User: What surface does this nanobody cover on its target, a RanBD1 domain-containing protein from Oomycota?

Target sequence: SDSPDDDCVFDAEKAKVFEFKKDEKRWADKGLHPLKVLVNKDSKKARILVRNEIGKIVLNSSLYKGMSIKAHETKGKKTGVIVSLQVDGAMTQYLLKVNAAKVDEFTKALEKAAASS

Starting nanobody: EVQLQASGGGLVQPGGSLRLSCAASGITLDDYYMSWYRQAPGKQREVVATIIDEDSPAYQDSVEGRFTISRDMAKNTVYLQMNSLKPEDTAVYFCNADPDFDLDIEYWGQGTQVTVSS

Reply: Mostly strands and adjoining loops, where the target's Phe18 and Trp27 lie among many lysines. Numbering runs sequentially along each chain, without an antibody scheme. All structures and binding effects here are computed, not measured.

User: How would you categorise the binder edit Ile105Thr?

Reply: Predicted to enhance affinity, so this mutant becomes the running best. Neither side chain at this CDR3 position touches the target steadily. The binder's Gln44 newly rests against target Ile54, but the contacts offer no direct explanation.

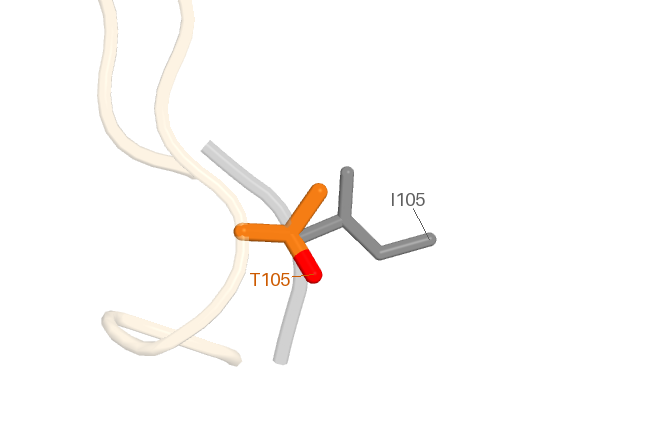
Ile105Thr, with no target residue near enough to draw; close-ups show the old side chain gray, the new orange and target residues blue. The close-ups each come from a single predicted structure, whose polar contacts are dashed; the text counts only contacts that most of the models share.

User: Could Leu103Tyr boost binding?

Reply: No, it is predicted to reduce it. In CDR3, leucine nestles against the target's Lys14, Lys16 and Val98, with backbone hydrogen bonds to Lys14 and Asn99. Tyrosine touches only Lys14 and Leu32, suggesting that its rigid ring displaces the loop.

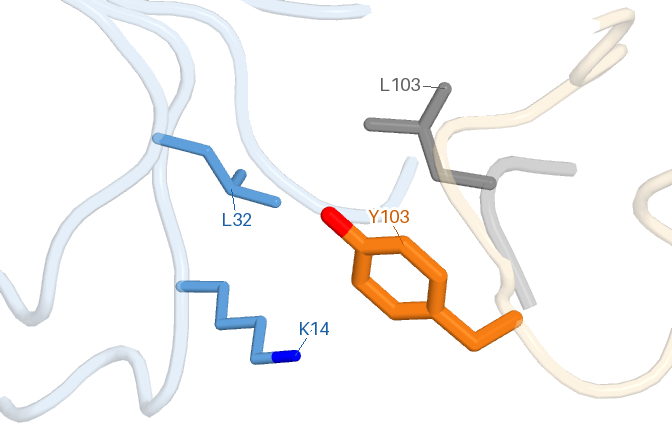
Leu103Tyr near target Lys14 and Leu32, with the old binder laid onto the new pose.

User: How does Asp53Ser change affinity?

Reply: It probably lowers it, by prediction. This CDR2 aspartate forms a salt bridge with target Lys97. Serine, shorter and uncharged, makes no lasting contact, so the missing charge pair may be the cost.

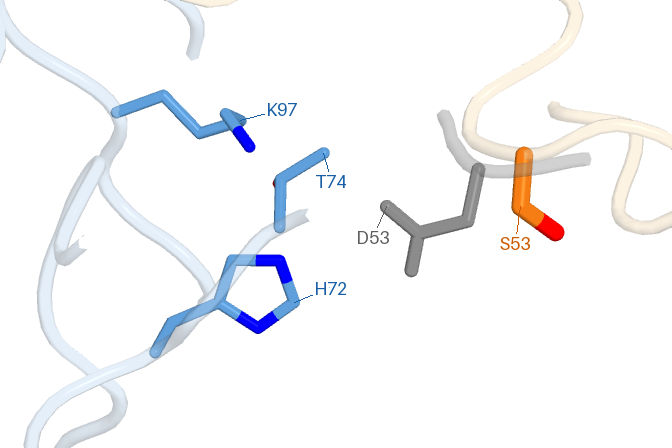
Asp53Ser near target His72, Thr74 and Lys97.

User: Which category fits Asp30Asn?

Reply: Affinity-reducing, as modelled. The CDR1 aspartate lies against target Lys75 and pairs with its charge. Asparagine has a similar shape but makes only a backbone hydrogen bond there, suggesting that the charge matters.

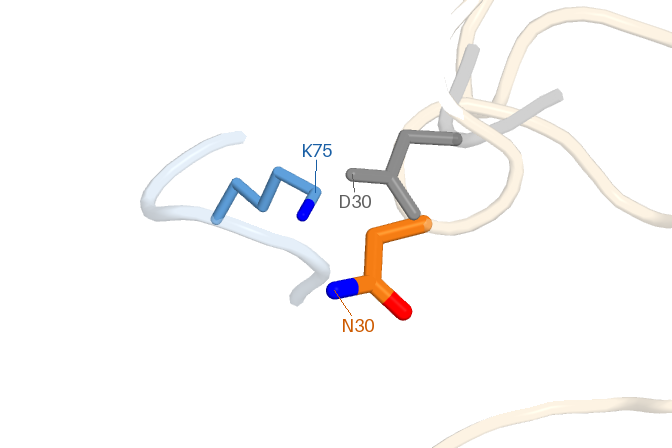
Asp30Asn beside target Lys75.

User: Might Tyr33Lys strengthen binding?

Reply: No, predicted binding falls sharply. The CDR1 tyrosine leans on the target's Lys16 and Lys97 and hydrogen-bonds to the latter. The mutant cannot be placed reliably on the target, plausibly because it trades that ring for a positive charge between lysines.

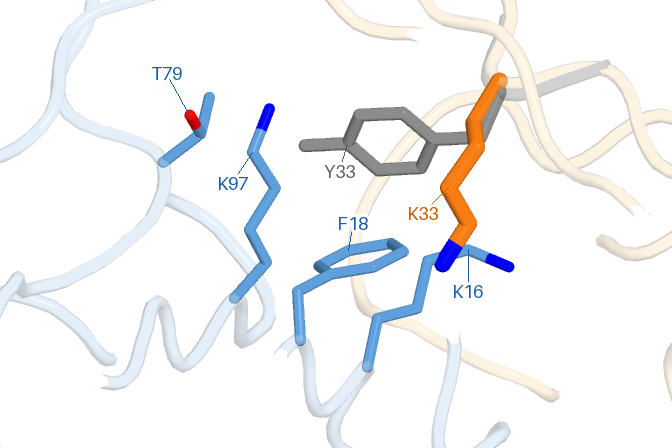
Tyr33Lys laid onto the earlier pose, near target Lys16, Phe18, Thr79 and Lys97.

User: What does Ala58Lys do to affinity?

Reply: It is expected to lower it greatly. This CDR2 alanine fits against the target's Phe18, Trp27 and Asp29. With lysine, no dependable binding arrangement emerges; a long side chain probably lacks room.

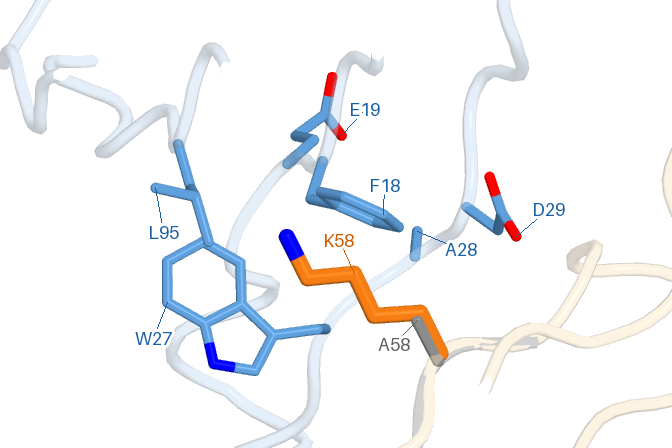
Ala58Lys laid onto the earlier pose, near target Phe18, Trp27 and Asp29.

User: How would you class Asp30Pro?

Reply: As reducing predicted affinity. Proline only grazes target Lys75, where aspartate makes a salt bridge. Like asparagine, it removes the negative charge, the simplest explanation for both results.

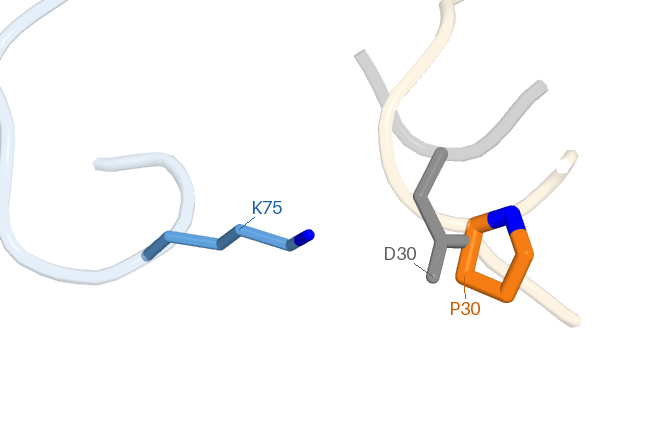
Asp30Pro beside target Lys75.

User: Could Asp98Asn improve binding?

Reply: Yes, it is predicted to, and it joins Ile105Thr in the running best. This CDR3 residue stays against target Lys16, exchanging a salt bridge for a hydrogen bond. The binder's Leu103 and Glu106 now reach target Leu32, although its Asp30 sits less snugly on Lys75. A neutral amide may let this acidic loop settle better.

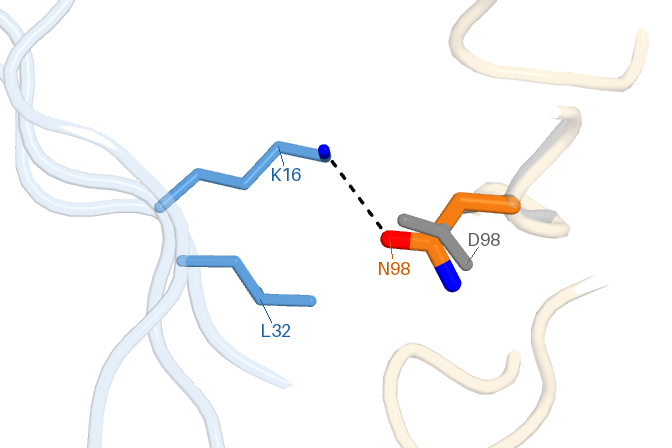
Asp98Asn near target Lys16 and Leu32.

User: How does Ala58Leu affect affinity?

Reply: Computed affinity drops steeply. Leucine still touches the target's Phe18 and Trp27 but loses Asp29. The binder's Thr50, Ile52 and Tyr33 also come away from Phe18, Trp27 and Lys97 respectively. Together with the lysine mutant, this suggests that bulk here wedges the surfaces apart.

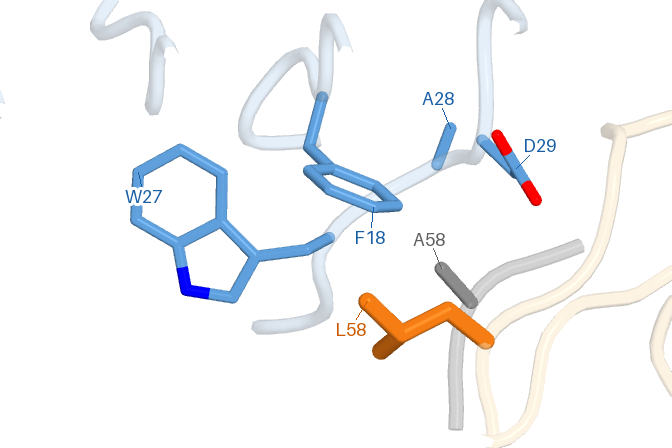
Ala58Leu near target Phe18, Trp27, Ala28 and Asp29.

User: Where does Asp100Gln fall?

Reply: It is affinity-enhancing in the prediction and is carried into the running best. In CDR3, aspartate skims target Lys77, while glutamine skims Thr74, Lys75 and Thr79. The benefit may be indirect: the binder's Phe101 settles against Lys77 and Thr79, and its Asp30 gains a salt bridge with Lys75.

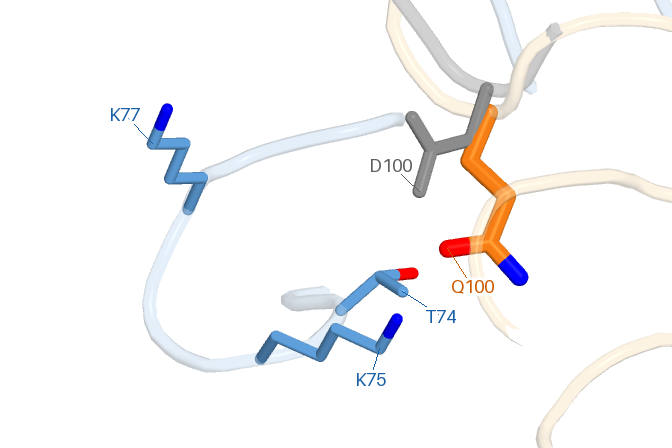
Asp100Gln near target Thr74, Lys75 and Lys77.

User: Could Thr50Ile tighten binding?

Reply: No, it is modelled as much weaker. The CDR2 threonine touches target Phe18 and hydrogen-bonds to Asp29. Isoleucine touches both, plus Lys16, but the hydrogen bonds disappear. Extra nonpolar contact apparently cannot replace a hydroxyl beside that aspartate.

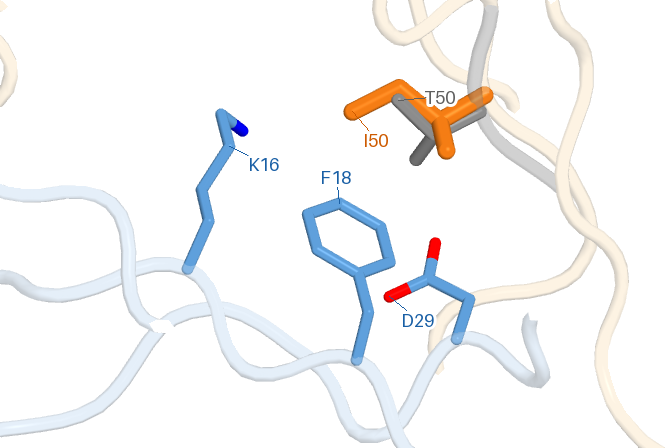
Thr50Ile near target Lys16, Phe18 and Asp29.

User: How does Asp104Tyr alter affinity?

Reply: Predicted affinity is about unchanged, so the edit is not kept. This CDR3 aspartate hydrogen-bonds to target Asn99 but sits near the like charge of Glu13. Tyrosine lies against Glu13, Lys14 and Asn99. Relieved repulsion and new packing may just offset the lost bond.

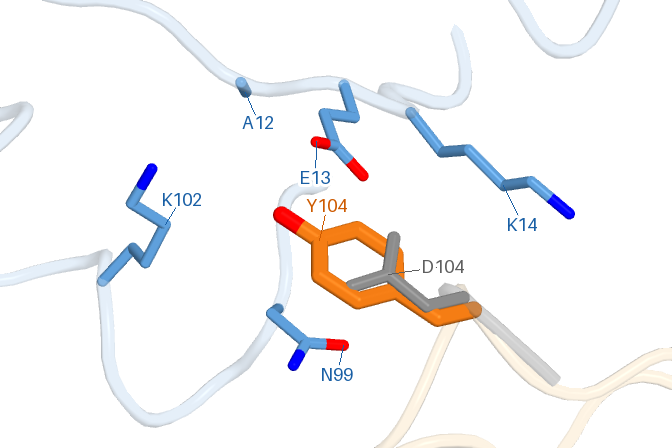
Asp104Tyr near target Glu13, Lys14 and Asn99.

User: How would you categorise Asp102Tyr?

Reply: Strongly affinity-reducing, by prediction. The CDR3 aspartate only brushes target Asn99, and tyrosine gains a backbone hydrogen bond to it. However, the binder loses hydrogen bonds from Asn98 to Lys16 and from Asp30 to Lys75, and its Phe101 leaves Ala100. The ring may disturb the loop's arrangement.

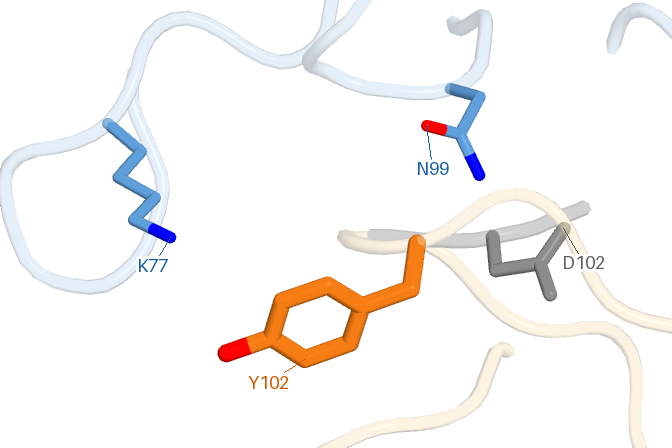
Asp102Tyr near target Lys77 and Asn99.

User: Might Pro57Ala boost binding?

Reply: No, modelled binding stays about level, and the running best stands. Either residue at this CDR2 position has only glancing contact with target Trp27. The binder's Asp53 loses its links to Thr74 and Lys97 without evident cost, so that salt bridge may not fully explain the Asp53Ser result.

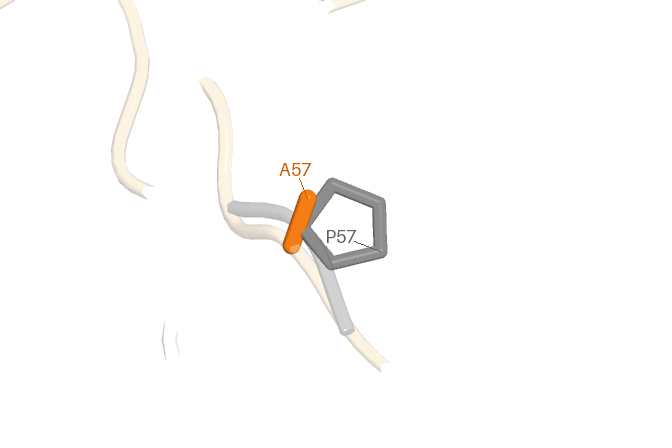
Pro57Ala, with no target residue close enough to draw.

User: What does Asp102Phe do to affinity?

Reply: It is predicted to lower it greatly. Like aspartate, phenylalanine hardly meets target Asn99. The same hydrogen bonds vanish as with tyrosine, and the binder's Leu103 leaves Lys16, again suggesting that a ring here unsettles CDR3.

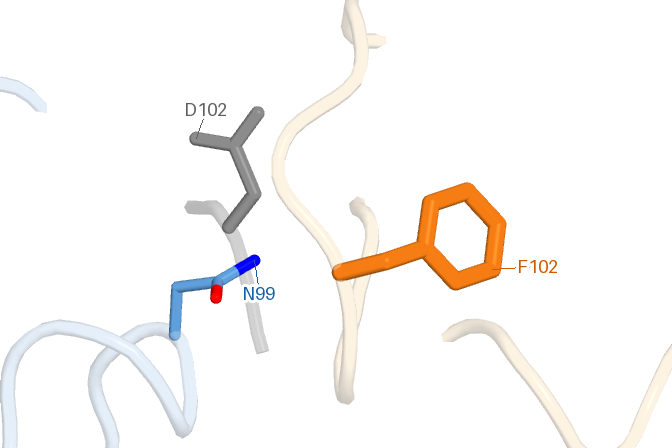
Asp102Phe near target Asn99, with the old binder laid onto the new pose.

User: And the category for Asp102Arg?

Reply: Affinity-neutral, as computed, and not carried forward. Arginine also just brushes target Asn99. Contacts elsewhere are traded: the binder's Phe101 gains a backbone hydrogen bond with Ala100, while its Glu106 loses a salt bridge with Lys14. Since a long, positive residue is tolerated, the aromatic mutants probably suffer from their rings rather than from losing the negative charge.

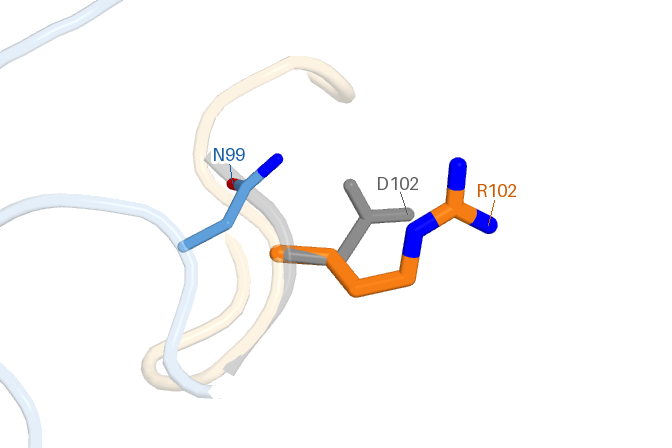
Asp102Arg near target Asn99.

User: Which design is best overall?

Reply: The one combining Ile105Thr, Asp98Asn and Asp100Gln, all in CDR3. It has a confidently modelled interface and is predicted to bind far better than the starting nanobody.

Final sequence: EVQLQASGGGLVQPGGSLRLSCAASGITLDDYYMSWYRQAPGKQREVVATIIDEDSPAYQDSVEGRFTISRDMAKNTVYLQMNSLKPEDTAVYFCNANPQFDLDTEYWGQGTQVTVSS

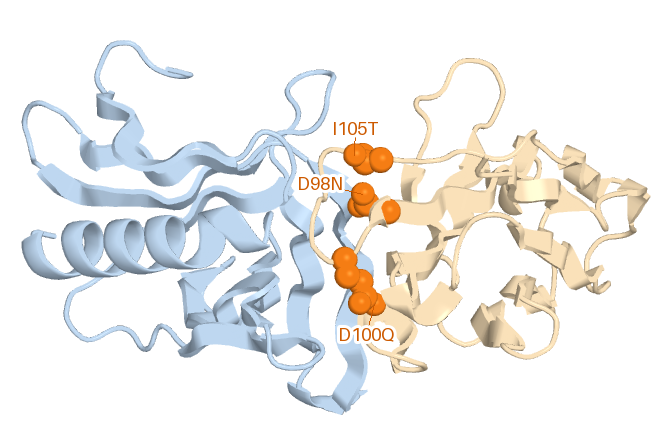
The final complex, target pale blue and binder pale orange, with side chains that differ from the start as orange spheres.

User: What does this target want from a binder?

Reply: The predictions favor a close fit over the target's Phe18, Trp27 and Asp29, with a small residue at binder position 58 and threonine's hydroxyl at 50. They also favor the binder's Tyr33 against Lys16 and Lys97, Leu103 beside Lys16 and Val98, and aspartates at 30 and 53 facing Lys75 and Lys97. The binder's Asp31, Asp61 and Glu64 make further salt bridges, though their importance is untested.

Despite the target's many lysines, negative charge is not preferred everywhere: neutral amides do better at binder positions 98 and 100, and threonine beats isoleucine at 105 for unclear reasons. The predictions argue against bulk at 58, isoleucine at 50, lysine at 33, removing the charge at 30 or 53, and aromatic rings at 102 or 103.